Researcher: The target is a DUF488 domain-containing protein, with this sequence: MFKIKRVYDTPSKDDGFRVLVDRIWPRGLSKETARIDLWLREIAPSAGLRKWFGHDPAKWPTFKTRYEKELDSKSALIEELLTLEKNYGIVTLVYGARDTEHNNAVVLKEYLETRKKGRSLNNCSSH

The starting antibody Fv is: VH: QVQLVQSGAEVKKPGASVKVSCKASGYTFTDYSMSWVRQAPGQGLEWMGVIWTDGDTDYAQKLQGRVTMTTDTSTSTAYMELRSLRSDDTAVYYCARLFISTMDVWGQGTTVTVSS VL: DIQMTQSPSSLSASVGDRVTITCRASEDVIKQLSWYQQKPGKAPKLLIYAASRLHTGVPSRFSGSGSGTDFTLTISSLQPEDFATYYCQQSFKTYTFGQGTKLEIK

The predicted pose of the binder on its target:
């Protein structure tokens, strides 16, 4: 199961394995408070895409499409996240953005769920 | 097979520059970042820096200002240039593919000797 | 920079022994810790990433544990091919290596 959670929200045991998916460490947050298990900065949007987006909701449809295209080039990292989810049961993608609906973790979670379904379909198709 | 093949050994004088190449094969070059690591004779491993897939770079503080890392995606080749060479830059230089912030595939190494 | 200190600096052991190598970070690196094996004249090889995850093709006698500042590499039953130098590396900030641990077979 993949979940998303803002890094500034209180960590919970129900979060399982917590993966920070931002390029930059959250401002004003200690490692002890954040309770991050893995910082996977390589999965984050490129610096150019992040700066261009600037968390502007009007740019969301374009940001989503462009970040999905970047993720197409990160298949090894996607497979690792799927493996972590299999091993830990719950993986929470942790992000810093204030906008809980228009951020990189939302896109990444959707991308992972689609790849998880595609993985199951490929297994069935080998019949 | 995934491979990183580096350029041959170099002998340089102090003050010169060296540019080491690292040609990748067996994987999609643009999908992975590249790191560089050196090892002086009889010493441990020293991280030099990384070039990310988007072309951004991070360098070890000790080398900031003297090192440049680049890629040529048309030839699947990474480059590391070290300028203003000193005798303590004598080392074996490795390129390594970055995976989950770790180096999962390494080049064979390039010996650089800096001597007067 | 984050300093990485390995213990011991060297050790001798017999085939079949359980070997433990430790690595301490000067500050919390969460699970951003990897282990490498290097044989003389060869490039390093990745063994363990994310503190405890075994890299593909690495024998199951290798295991890693720890989080934060204290990490351990364990070889459960030493084999002749395990003669090498072992390095830890943090990847939280600037990717520093430990000084290495030389493992010699008695």

Modeller: All structures and mutation effects here are inferred from computed predictions, not measured.

Researcher: Numbering each chain sequentially, with H: and L: for the antibody's heavy and light chains and no prefix for the target, what does L:Q32N do?

Modeller: Predicted binding is improved, and this mutant becomes the current lead. The shorter CDR-L1 amide keeps the hydrogen bond to the W39 backbone but gives up packing there. Meanwhile L:I30 settles against D37 and W39, and H:W52 against R41, so the shortening may allow a closer fit.

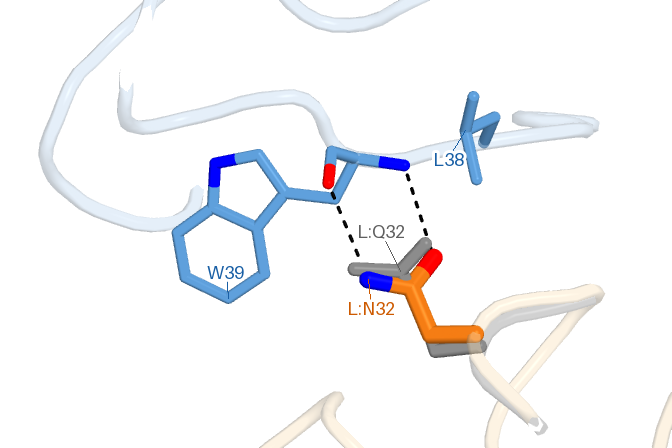
L:Q32N beside L38 and W39, with the old side chain gray, the new one orange and target residues blue. Here and below, any dashes link polar atoms that lie close in one sampled model; some don't hold up in repeat predictions, and the text doesn't count them.

Researcher: What about H:S101K, in CDR-H3?

Modeller: It is predicted to be very harmful. The serine hydrogen-bonds to E42 through both backbone and side chain. Lysine might seem a natural partner for that glutamate, but the mutant has no reliable pose, so contacts cannot explain the loss.

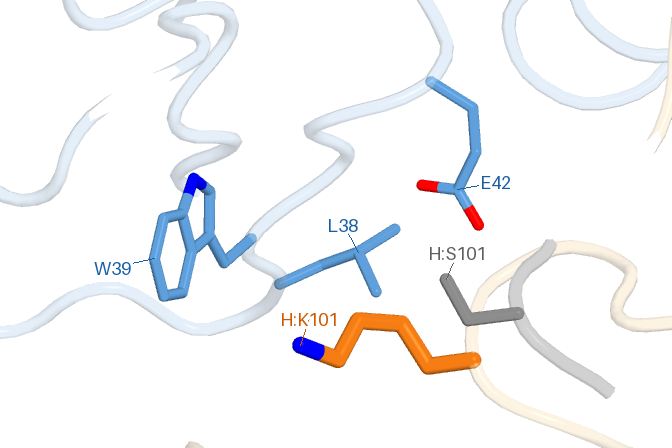
H:S101K with target residues L38, W39 and E42.

Researcher: And next door, H:I100V?

Modeller: This mutant is more likely to bind, by the model, and takes over as the current lead. Valine retains the L40 contact and the backbone hydrogen bond to E42 while withdrawing from E80. The smaller hydrophobic side chain may simply fit more comfortably.

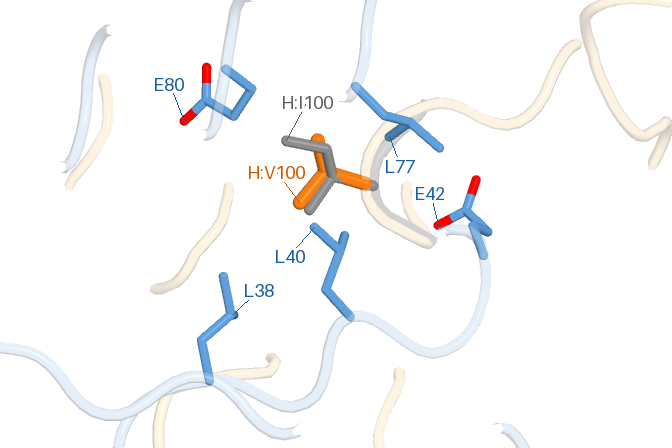
H:I100V among L40, E42, L77 and E80.

Researcher: How does H:F99W fare with L:Y95K?

Modeller: Predicted binding is reduced. In CDR-H3, phenylalanine lies against A76 and E80, whereas tryptophan keeps only E80. In CDR-L3, the tyrosine's hydrogen bond to R41 disappears, and lysine finds no lasting partner. Either loss could be responsible.

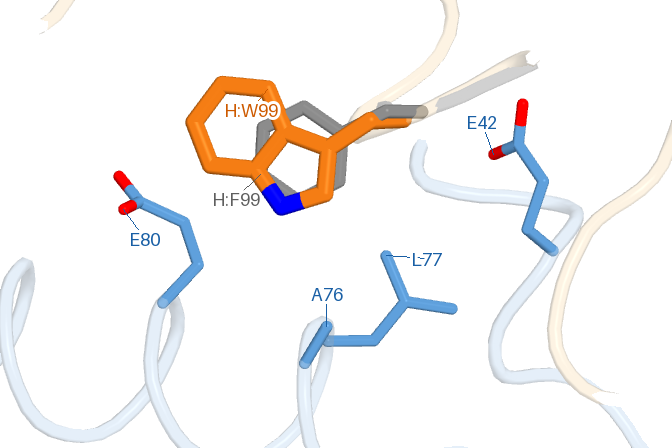
H:F99W near A76, L77 and E80.

Researcher: What happens with L:E27Y plus L:N32K?

Modeller: The model makes binding far less likely. In the current lead, these CDR-L1 residues provide a salt bridge to K31 and a hydrogen bond and packing at W39. The mutant cannot be placed with confidence, leaving the cause unresolved.

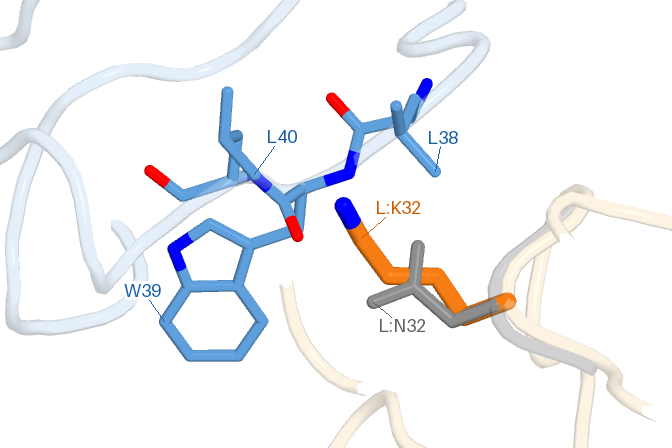
L:N32K, overlaid on the current lead's pose, beside L38, W39 and L40.

Researcher: In CDR-L2, what does L:R53S do?

Modeller: Predicted binding is sharply reduced. Arginine forms a salt bridge with E80 and rests against L84 on a target helix, while serine only grazes Y88. Elsewhere, H:D54 loses S46 and A47, and L:D28 approaches the like-charged E32. The arginine's reach and charge probably help orient the whole antibody.

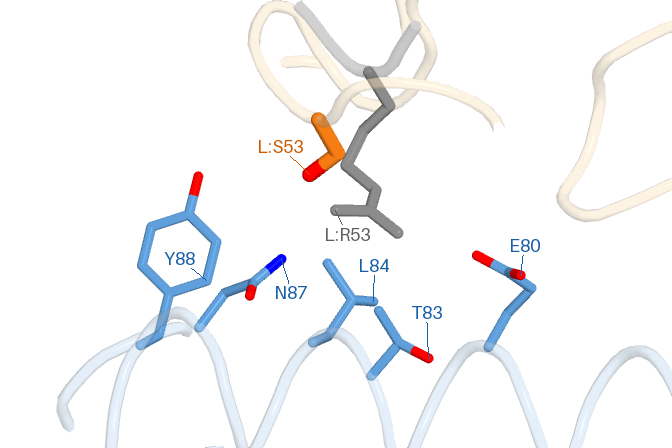
L:R53S with E80, L84 and Y88.

Researcher: And L:N32E alone?

Modeller: It is predicted to be strongly harmful. Glutamate preserves the asparagine's contacts with W39, but the hydrogen bond from the H:S101 side chain to E42 is lost, as is the backbone pairing of L:K31 with D37. A charge here may disturb the surrounding interface.

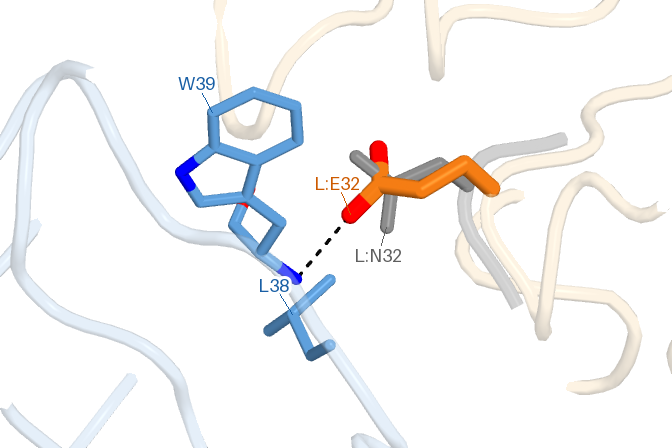
L:N32E next to L38 and W39.

Researcher: What comes of H:L98R with L:K31F?

Modeller: This mutant is much less likely to bind, by the model. Arginine in CDR-H3 turns a marginal contact with E42 into a salt bridge, and phenylalanine in CDR-L1 keeps the lysine's contacts with F17 and D37. Apart from L:D28 nearing E32, the contacts do little to explain so large a drop.

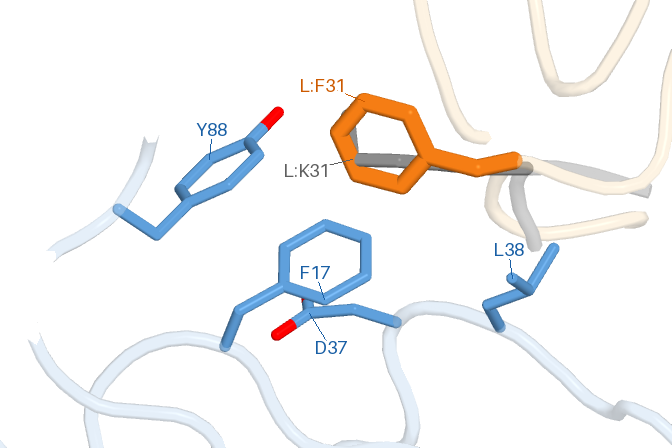
L:K31F beside F17, D37, L38 and Y88.

Researcher: What does H:S101Q give?

Modeller: Predicted binding is essentially unchanged, so the current lead keeps serine. Glutamine retains the backbone bond to E42 and trades the side-chain one for hydrogen bonds to the W39 and R41 backbones, while packing along L40, R41 and E42. Length alone therefore seems unlikely to explain the lysine result.

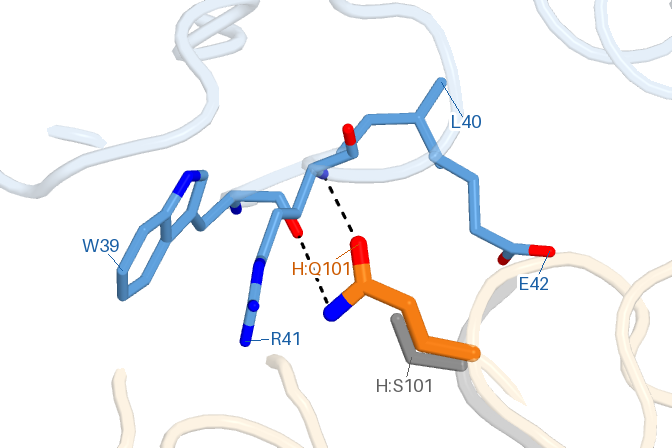
H:S101Q alongside W39, L40, R41 and E42.

Researcher: How about L:E27V?

Modeller: It is predicted to be harmless, though it is not carried forward. The salt bridge to K31 goes, and valine makes no consistent contact. That bridge appears dispensable, which casts suspicion on L:N32K in the earlier pair without clearing the tyrosine.

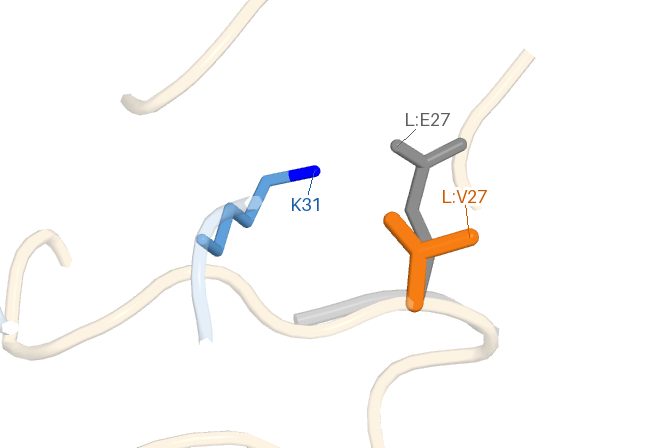
L:E27V and the target's K31.

Researcher: And the framework mutation L:Y49W?

Modeller: Predicted binding is greatly reduced. Tryptophan still touches E80 but loses the tyrosine's hydrogen bond, and the L:R53 salt bridge to E80 breaks too. A new contact between H:V100 and L77 does not compensate. As with L:R53S, polar partners for E80 seem important.

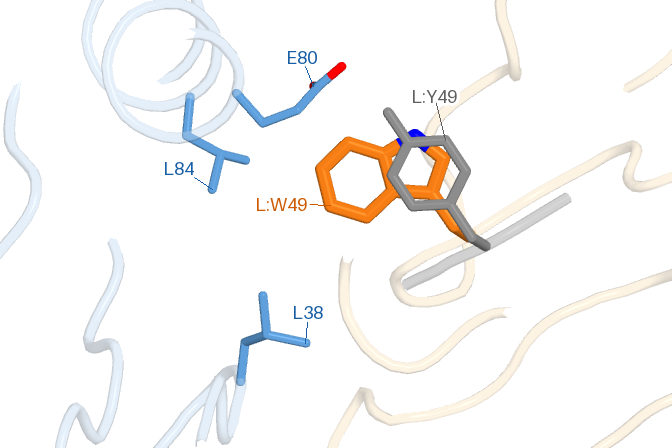
L:Y49W near L38, E80 and L84.

Researcher: What if H:F99W is paired with L:I30V?

Modeller: That combination is predicted to be very harmful. Tryptophan again loses A76, and valine in CDR-L1 reaches only D37, where isoleucine also meets L38 and W39. H:V100 leaves L40, and H:D54 leaves S46 and A47. Poorer packing is a plausible cause, but neither mutation is isolated.

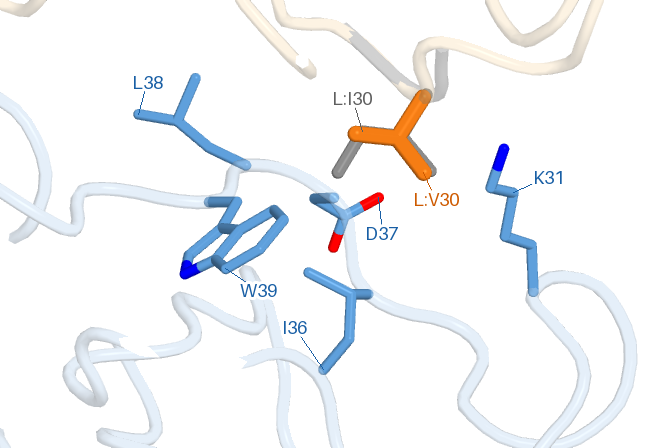
L:I30V with D37, L38 and W39.

Researcher: What about H:D58E with L:I30L?

Modeller: Predicted binding is improved, and both mutations enter the current lead. In CDR-H2, aspartate has no stable partner, while glutamate, one methylene longer, forms a salt bridge with R41. Leucine shifts its position's packing from D37, L38 and W39 to W25, K31 and I36. L:F92 loses its backbone hydrogen bond to R41, but either mutation, or both, may outweigh that.

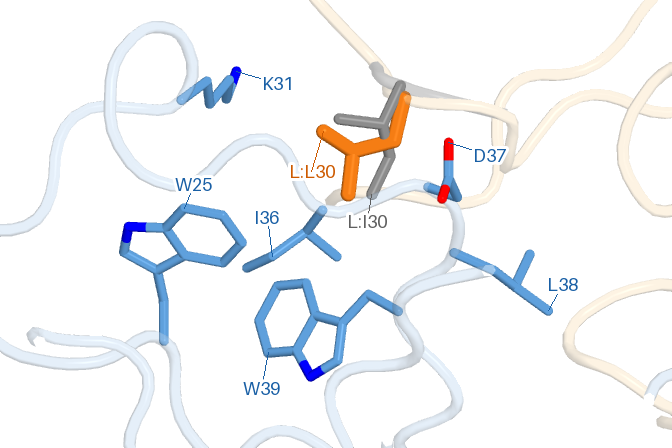
L:I30L among W25, K31, I36, D37, L38 and W39.

Researcher: In CDR-L3, what does L:K93G do?

Modeller: By the model, binding is about as likely as before, and the current lead stands. Lysine has no persistent contact, while glycine makes a backbone hydrogen bond to R41. Added flexibility might offset that bond.

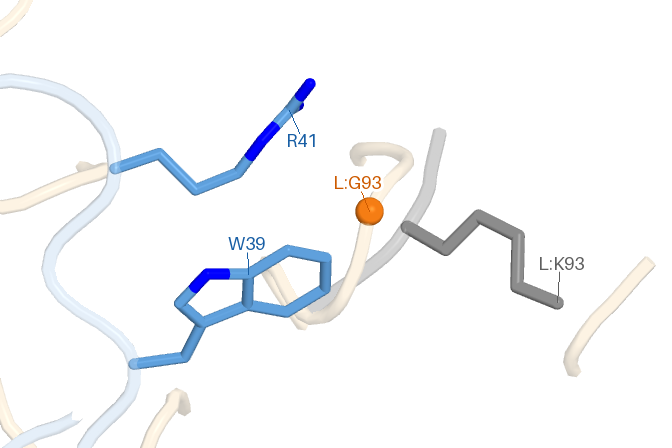
L:K93G beside W39 and R41.

Researcher: And reverting with H:E58D and H:V100I together?

Modeller: Predicted binding is reduced. Aspartate gives up the R41 salt bridge, although L:F92 regains its bond there. Valine in the current lead touches L40 and E80; isoleucine adds L77 but loses the backbone bond to E42. This agrees with the earlier gains without separating the two positions.

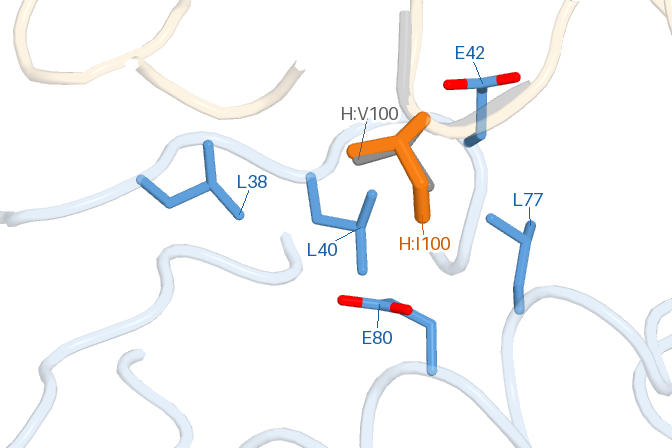
H:V100I among L40, E42, L77 and E80.

Researcher: What does H:D31S do in CDR-H1?

Modeller: It is predicted to be neutral and is not kept. Packing against S73 gives way to a hydrogen bond with that residue's backbone, apparently an even exchange.

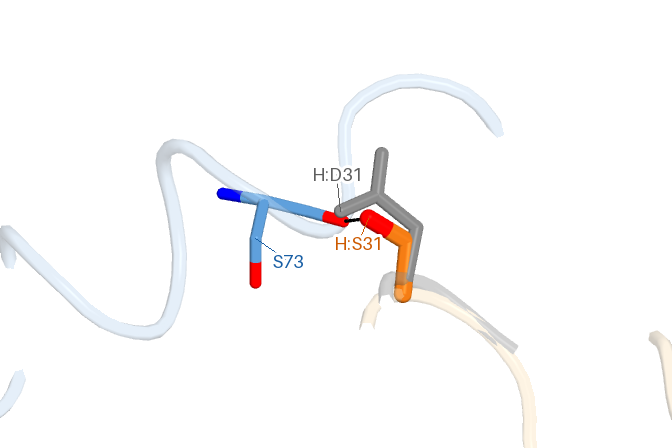
H:D31S next to S73.

Researcher: And H:D31S combined with H:D56E?

Modeller: Predicted binding is again about unchanged, so neither is adopted. Serine makes the same exchange at S73, and glutamate in CDR-H2 preserves the salt bridge to R23. It also touches A47, while H:W52 loses contact with R23. Either acid seems to serve here.

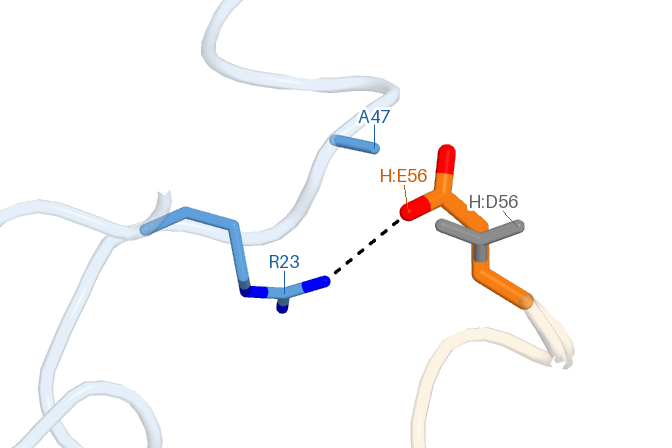
H:D56E with R23 and A47.

Researcher: Which design is best overall?

Modeller: The one carrying H:D58E, H:I100V, L:I30L and L:Q32N. Its predicted binding is greatly improved over the start, and its interface is confidently modelled. The sequence is: VH: QVQLVQSGAEVKKPGASVKVSCKASGYTFTDYSMSWVRQAPGQGLEWMGVIWTDGDTEYAQKLQGRVTMTTDTSTSTAYMELRSLRSDDTAVYYCARLFVSTMDVWGQGTTVTVSS VL: DIQMTQSPSSLSASVGDRVTITCRASEDVLKNLSWYQQKPGKAPKLLIYAASRLHTGVPSRFSGSGSGTDFTLTISSLQPEDFATYYCQQSFKTYTFGQGTKLEIK

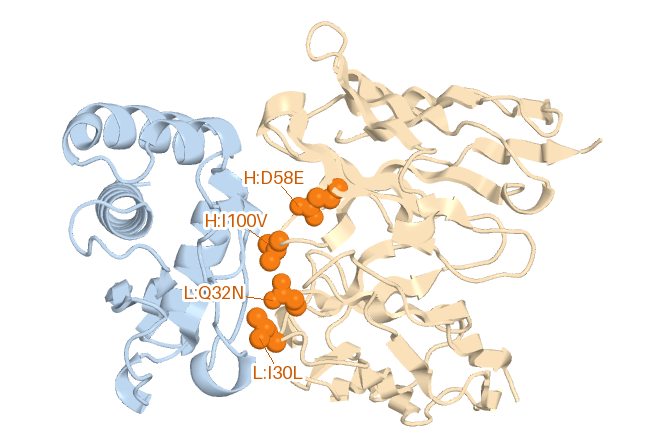
The whole final complex, with the target pale blue, the binder pale orange and side chains differing from the start as orange spheres.

Researcher: What does this target want from a binder?

Modeller: The predictions favor polar partners for E80, namely arginine at L:53 and tyrosine at L:49. Along the loop from D37 to E42, they favor uncharged hydrogen bonders, asparagine at L:32 and serine or glutamine at H:101, with a compact valine at H:100 against L40.

Acids at H:54 and H:56 meet R23, and glutamate at H:58 reaches R41, though its predicted benefit is seen only alongside leucine at L:30. That leucine and L:F92 cover the patch around W25 and K31. L:27, L:93 and H:31 tolerate the substitutions tried alone.

The predictions argue against glutamate at L:32, lysine at H:101 and stripping E80 of its partners. Tryptophan at H:99, lysine at L:32, and H:L98R with L:K31F also look unfavorable, though only from double mutants. Overall, the model favors side chains that fit while preserving the surrounding interface, since an added salt bridge or hydrogen bond does not reliably improve predicted binding.